# Shaping a minibinder against phage shock protein A

The target was phage shock protein A from Enterobacteriaceae.

Target sequence: MRMLEQHIRDAKAELDKAGKSRVDLLARVKLSHDKLKDLRERKASLEARALEALSKNVNPSLINEVAEEIARLENLITAEEQVLSNLEVSRDGVEKAVTATAQRIAQFEQQMEVVKATEAMQRAQQAVTTSTVGASSSVSTAAENP

Starting minibinder: SDEPLPGESPSEYLPRRLKVAIAEQRLLIELLTSGPQTPEVLEVVAELFEIFDSPPDGTPEERAARVQAAVARLQ

In silico complex, binder last:
Amino acid sequence: MRMLEQHIRDAKAELDKAGKSRVDLLARVKLSHDKLKDLRERKASLEARALEALSKNVNPSLINEVAEEIARLENLITAEEQVLSNLEVSRDGVEKAVTATAQRIAQFEQQMEVVKATEAMQRAQQAVTTSTVGASSSVSTAAENP
Amino acid sequence: SDEPLPGESPSEYLPRRLKVAIAEQRLLIELLTSGPQTPEVLEVVAELFEIFDSPPDGTPEERAARVQAAVARLQ
């Protein structure tokens, strides 16, 4: 029984490590989300400036440079959207794994309690049977020797 | 494996099953949290979930080979 309890303690320690990995992954999701927010704000700022410059008929060469930077930001945004999507799938996978393991540990704790109770009842029944057999034997021997 | 081996007591079977479940979780989380979250990694993880969620068939060695083959696709 002590070995079985140690196995459960080890499993709970592994579950705790998995929980820390989950927290790390949530932090990575947050960082990716914040990066996207920054990129989108930078793009929106450049778009506003480009629109203003167009309304004033500013030098076409300068407008082209701003347009190229907007296109570069669009590419970075698209790439980071994919990174975030993959991180979110990963987050959901870790949550599934952690939840399944917690449920499995709880099931094993229940199964261990049933085994302990069954073994305790078997030991008690065997002790009673041994005492009853011994008592019956003594009574039978005494009856034969009146 | 999720089934007792011939002659295996609950005291032997339960720790073995728990160790297997923990090893499977550890592998999944390691893949999901270590290194880049590429489509290739996510495909392997999806296959591992399918292997681990399916009722075990064959021997533990055969299941381990399926897991190793899936992970080998990542190098």

All structures and binding effects described here were inferred by computation, and none was observed in an experiment.

## Contacts along the two binder helices

With L32Q/F49I in place, the template, or best design so far, was predicted to remain by far the better binder. In binder helix 1, Leu32 had rested against the target's Ser90, Gly93 and Val94 and made a backbone hydrogen bond to Ser90. In helix 2, Phe49 had covered the target's Gly93 and Lys96. The mutant could not be placed reliably on the target. Glycine leaves a hollow in a helix surface, which a polar amide and a smaller branched side chain may have filled poorly, but the two effects could not be separated.

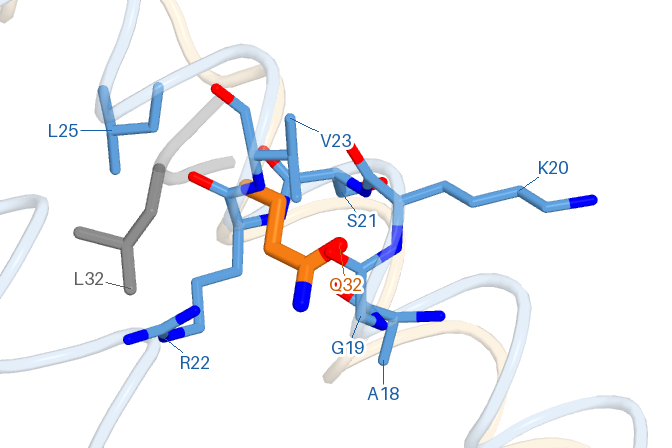
The L32Q replacement, with the mutant overlaid on the earlier pose near target residues Ala18 to Val23 and Leu25, showing the old side chain in gray, the new one in orange and target residues in blue. Throughout, dashed lines are the polar contacts of just the one model drawn; only those that persist from model to model count as bonds in the text.

Predicted binding with L32I alone worsened. Isoleucine still met the target's Ser90, Gly93 and Val94, but the backbone hydrogen bond to Ser90 disappeared, while the binder's Leu14 picked up the target's Phe108. Isoleucine branches closer to the main chain than leucine does, and in this template that may have shifted the backbone enough to cost the bond.

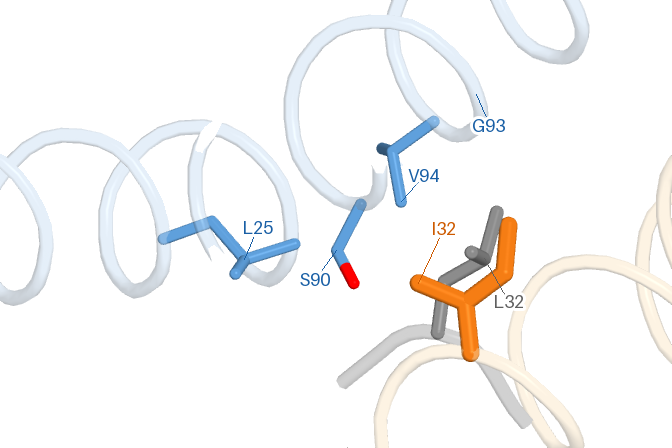
L32I beside the target's Leu25, Ser90, Gly93 and Val94.

Consider I22T, which was predicted to hurt binding severely. Ile22, in the middle of binder helix 1, had lain against the target's Ala11 and Glu14. With threonine there, no trustworthy model of the complex emerged. A shorter side chain bearing a hydroxyl probably offered too little nonpolar surface to this patch.

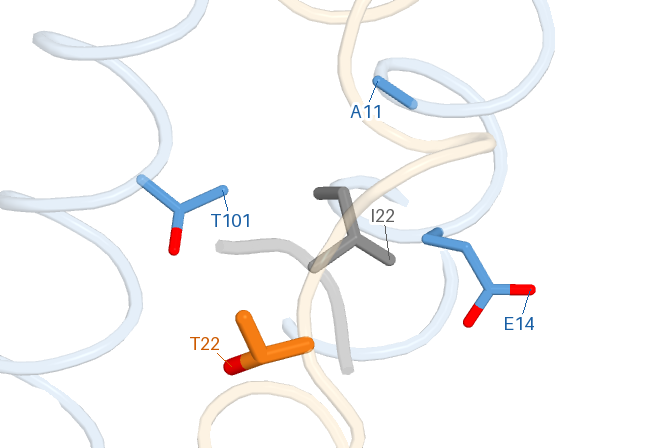
I22T overlaid on the earlier pose, with the target's Ala11, Glu14 and Thr101.

Applied to the same template, I22R was predicted to be highly detrimental. Arginine might seem a natural partner for the target's Glu14, yet the isoleucine contacts with Ala11 and Glu14 gave way to an uncertain binding mode. The position was probably too enclosed for a bulky charged group, which is costly to strip of water.

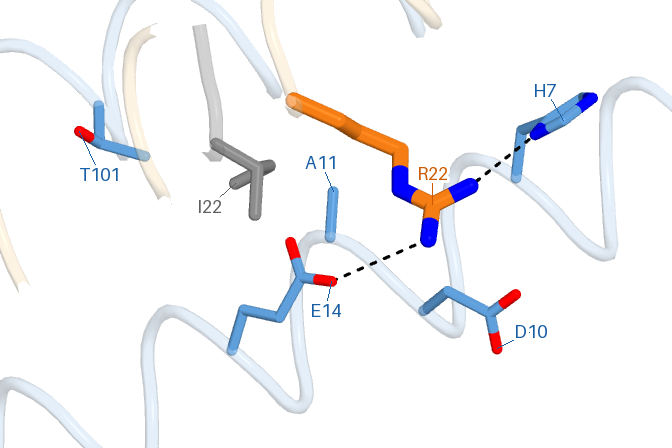
I22R among the target's His7, Asp10, Ala11, Glu14 and Thr101.

Binding was evaluated for L14E/I29V, which lowered the predicted strength sharply. Near the start of binder helix 1, Leu14 had touched the target's Gln111, Met112 and Val115. Farther along, Ile29 had sat against the target's Ala18, Val94 and Ala97. Again there was no dependable pose to inspect. One replacement brought a charge to a largely nonpolar patch and the other shortened a packing side chain, so either or both could have been responsible.

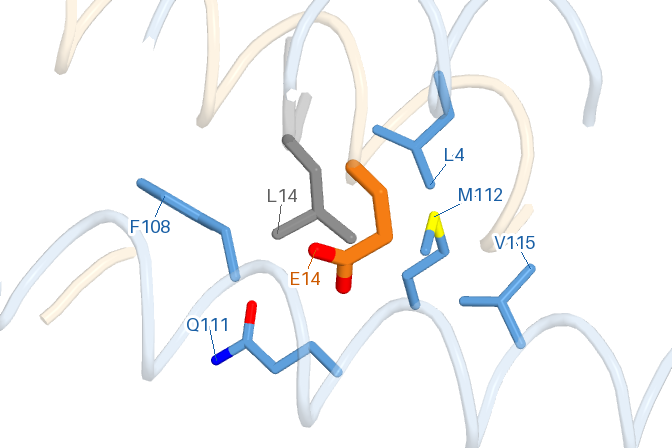
L14E near the target's Leu4, Phe108, Gln111, Met112 and Val115.

## The face of helix 1

With I22M in place, the template was predicted to be outperformed. Methionine kept the contacts that isoleucine had made with the target's Ala11 and Glu14, and also reached Thr101 and Ile105. It thus spanned both of the target helices that form the site. Taken with the threonine and arginine mutants, this suggested that position 22 suited a side chain that was long and flexible but also nonpolar. I22M was carried forward.

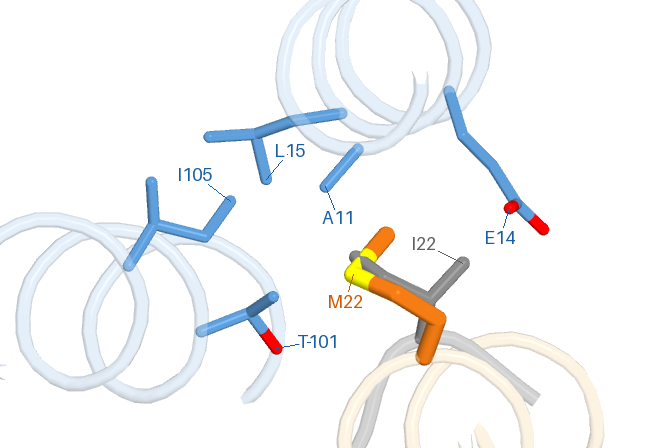
I22M with the target's Ala11, Glu14, Leu15, Thr101 and Ile105.

Predicted binding with P15A/A21I improved. Pro15 in binder helix 1 had leaned on the target's Leu4 and His7, which alanine only grazed. At position 21, alanine had touched the target's Arg104, and isoleucine extended to Phe108 as well. The binder's Arg63 also came near the target's Arg104, a normally unfavorable pairing of like charges. Removing proline may have steadied the helix, and isoleucine may have added useful nonpolar contact, but neither was tested alone. Both replacements entered the template.

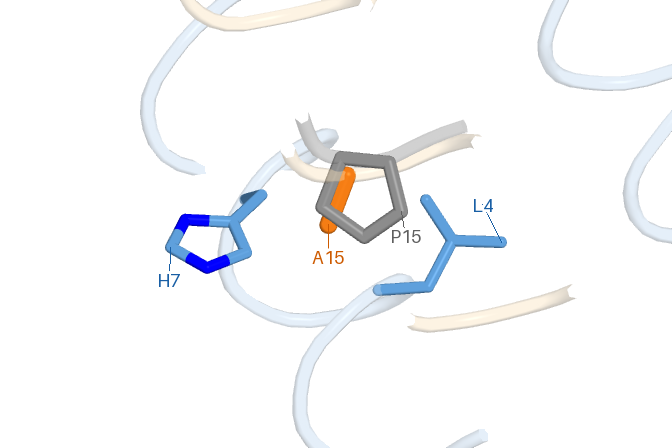
P15A next to the target's Leu4 and His7.

Next came L18Y, which was predicted to hurt binding severely. The binder's Leu18 had nestled among the target's His7, Ile8, Ala11 and Phe108. Tyrosine gave up Ile8 and touched Ile105 instead. Elsewhere, the binder's Lys19, Ile29 and Thr33 gained contacts, but Glu24 lost its salt bridge to the target's Arg104, and Gln25 and Arg26 lost packing against the target's Thr101 and Glu14, respectively. The rigid ring probably fitted the leucine site badly and shifted the helix.

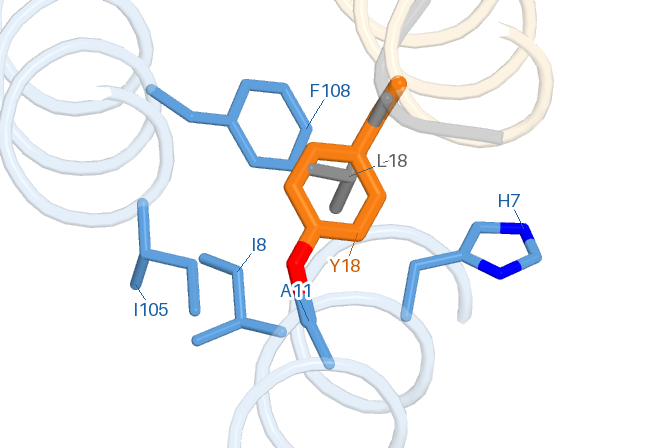
L18Y among the target's His7, Ile8, Ala11, Ile105 and Phe108.

## The connecting loop and helix 2

Applied to the template, P36N was predicted to be roughly neutral. Pro36, in the loop after binder helix 1, had only brushed the target's Asn86, and asparagine made no consistent contact. The binder's Arg26 stopped packing against the target's Glu14, while its Arg63 moved away from the target's Arg104. Position 36 seemed too peripheral to matter much, and proline was retained.

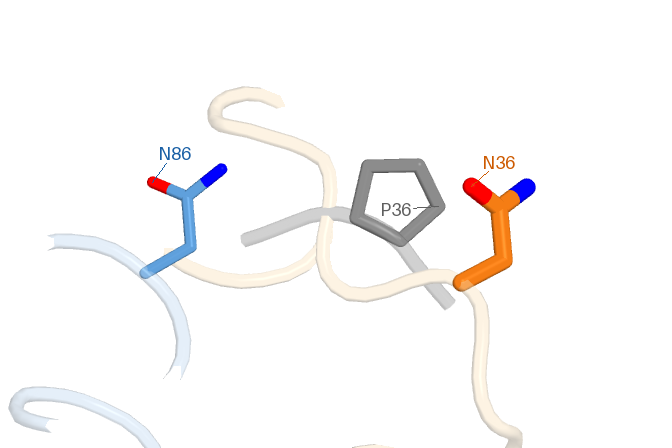
P36N near the target's Asn86.

Binding was evaluated for L42R, which raised the predicted strength. At this helix 2 position, leucine and arginine both lay against the target's Val89, something the hydrocarbon stem of arginine can do while its charged tip stays in water. No new interaction appeared, and the binder's Gln25 lost its hydrogen bond to the target's Thr101. The contacts therefore did not explain the gain. Arg42 was carried forward.

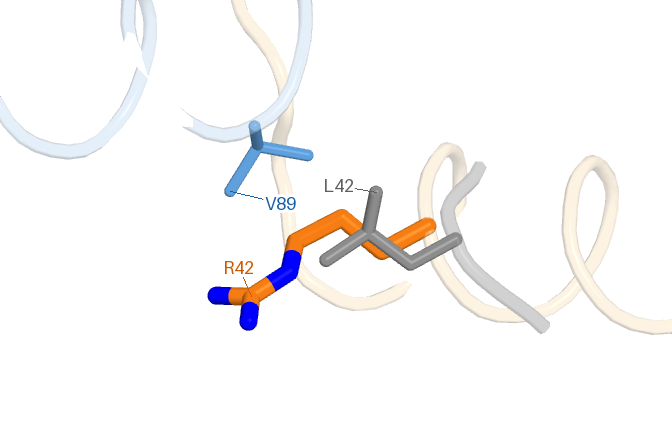
L42R beside the target's Val89.

With F49L in place, the template was predicted to remain the better binder. The Phe49 ring of binder helix 2 had spread over the target's Gly93, Lys96 and Ala97, whereas leucine made only glancing contact with Gly93 and Lys96. The binder's Phe52 gained the target's Ala100 and Thr101, and its Glu24 lost the salt bridge to the target's Arg104. Small glycine and alanine residues leave a shallow surface that a broad ring probably covered better than leucine could.

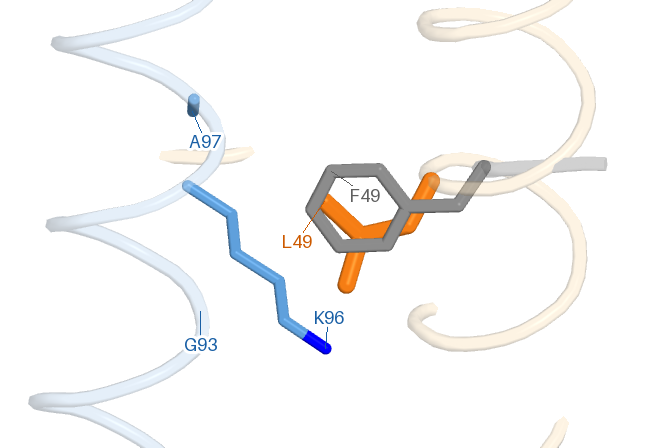
F49L over the target's Gly93, Lys96 and Ala97.

Predicted binding with Q37P held about level. In the binder's loop, proline touched the target's Asn86 and Val89 just as glutamine had. The binder's Arg42 gained a hydrogen bond to the target's Asn86, and its Ser11 lost contact with the target's Leu4. The glutamine amide seemed dispensable here, but proline offered no clear advantage and was not adopted.

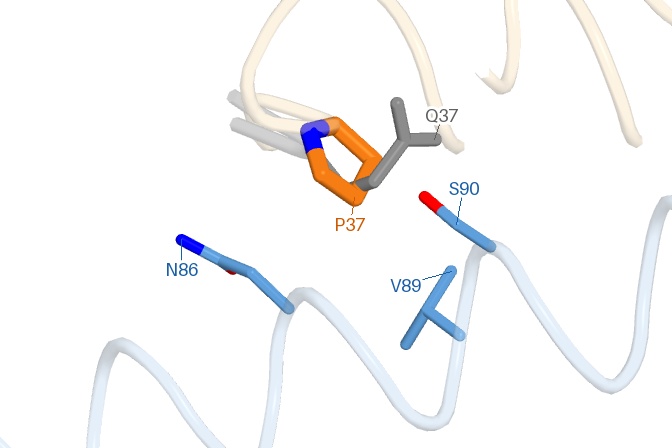
Q37P with the target's Asn86, Val89 and Ser90.

## The groove between the target helices

Now consider Q25F, which was predicted to help binding. In this template, Gln25 of binder helix 1 had touched only the target's Thr101. Phenylalanine kept that contact and reached Leu15 and Ala18 on one target helix and Ala97 and Val98 on the other. Filling this nonpolar pocket was the likely source of the gain.

Elsewhere, the binder's Ser11 gained a hydrogen bond to the backbone of the target's Met1, and its Lys19 and Phe52 met the target's His7 and Ala100, respectively. The binder's Leu28 left the target's Ala97, and the salt bridge from binder Glu24 to target Arg104 was lost, so that bridge was evidently not essential in the models. Phe25 joined the template.

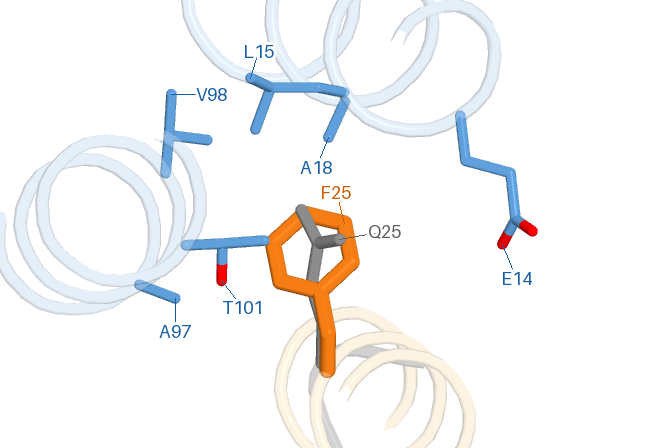
Q25F among the target's Glu14, Leu15, Ala18, Ala97, Val98 and Thr101.

Applied to this new template, R26K was predicted to be about neutral. Arg26 of binder helix 1 had both rested against the target's Glu14 and formed a salt bridge with it. Lysine preserved the packing and the positive charge, but not the bridge. Such ion pairs often contribute little when water competes for them, which may have been the case here. Arginine stayed.

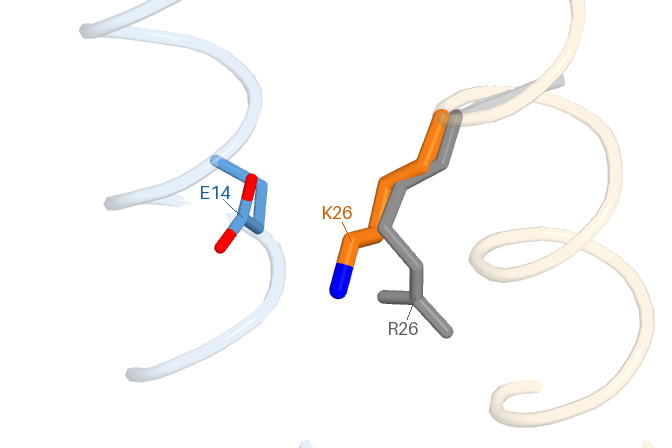
R26K beside the target's Glu14.

Binding was evaluated for L18W/F52D, which lowered the predicted strength. Tryptophan at binder position 18 kept the target's Ala11 and Phe108, but traded His7 and Ile8 for Arg104 and Ile105. In helix 2, aspartate at position 52 kept a backbone hydrogen bond to the target's Arg104 and added a salt bridge to it, while giving up the ring's packing on Ala100 and Thr101.

The binder's Ser11 also exchanged the target's Met1 for a hydrogen bond to Glu119, its Arg42 bonded to the target's Asn86, and its Arg17 left the target's Phe108. The new polar contacts apparently did not repay the lost packing. Like tyrosine, tryptophan missed the target's Ile8, although this double mutant could not show which replacement was at fault.

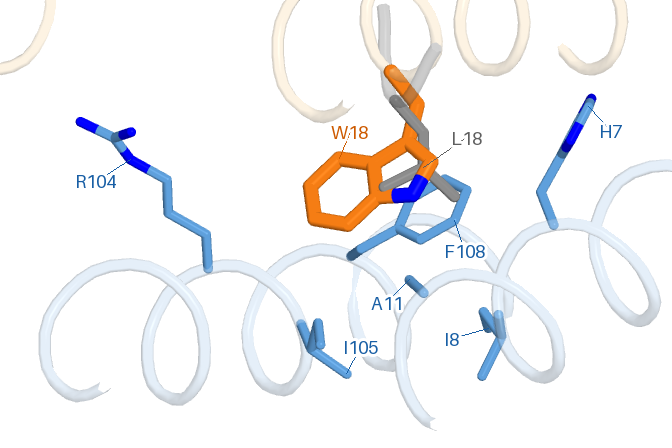
L18W with the target's His7, Ile8, Ala11, Arg104, Ile105 and Phe108.

## The ends of helix 1

With L14R in place, the template was predicted to remain much the better binder. The binder's Leu14 had by now settled against the target's Leu4, Phe108 and Gln111, and the arginine mutant had no reliable placement. This agreed with the earlier double mutant containing Glu14 and suggested that the patch disfavored charge of either sign, though only arginine was tested alone.

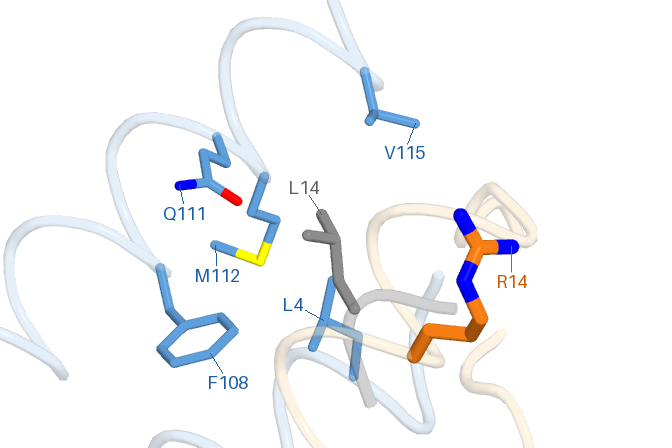
L14R overlaid on the earlier pose, with the target's Leu4, Phe108, Gln111, Met112 and Val115.

Predicted binding with L32I, made in the current template, held about level. Like leucine, isoleucine touched the target's Gly93 and Val94, and it added packing against Ser90. This time the backbone hydrogen bond to Ser90 survived, which may explain why the earlier penalty did not recur. The effect of a replacement could thus depend on the rest of the binder. Leucine was retained.

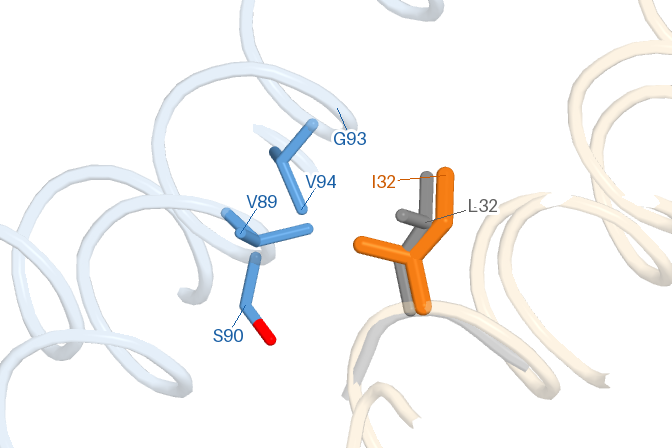
L32I with the target's Val89, Ser90, Gly93 and Val94.

## The complete interface

The best design carried P15A/A21I/I22M/Q25F/L42R. It was predicted to bind far better than the starting minibinder, and its interface was modelled with confidence.

Final design: SDEPLPGESPSEYLARRLKVIMAEFRLLIELLTSGPQTPEVREVVAELFEIFDSPPDGTPEERAARVQAAVARLQ

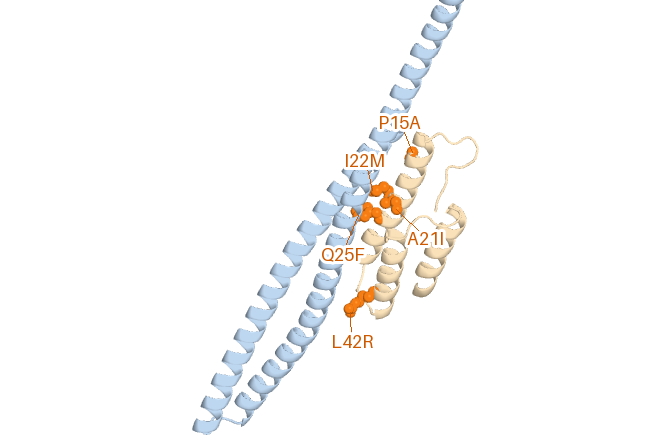
The whole final complex, with the target in pale blue, the binder in pale orange and the side chains that differ from the start as orange spheres.

The predictions favored a continuous nonpolar stripe on binder helix 1, laid along the groove between two target helices. Its center called for a long, flexible side chain at position 22, with methionine spanning the target's Ala11 and Thr101, and a phenylalanine at 25 in the pocket of Leu15, Ala18, Ala97 and Val98. Leucines at 14 and 18 suited the target's patch around Leu4, Ile8 and Phe108. Ile29 and Leu32 continued the stripe over the target's Val94, with the backbone of Leu32 bonded to the target's Ser90.

In helix 2, the models preferred a broad ring at position 49, near the target's Lys96 and Ala97, and the best design kept Phe52 against the target's Ala100 and Thr101. Ala15 and Ile21 were favored as a pair, and Arg42 for reasons that remained unclear. Binder positions 26, 36 and 37 tolerated the replacements tried.

The predictions argued against charge at binder positions 14 and 22, a short polar residue at 22, a large aromatic at 18 and a smaller side chain at 49. Overall, they favored well-fitted nonpolar packing over additional salt bridges.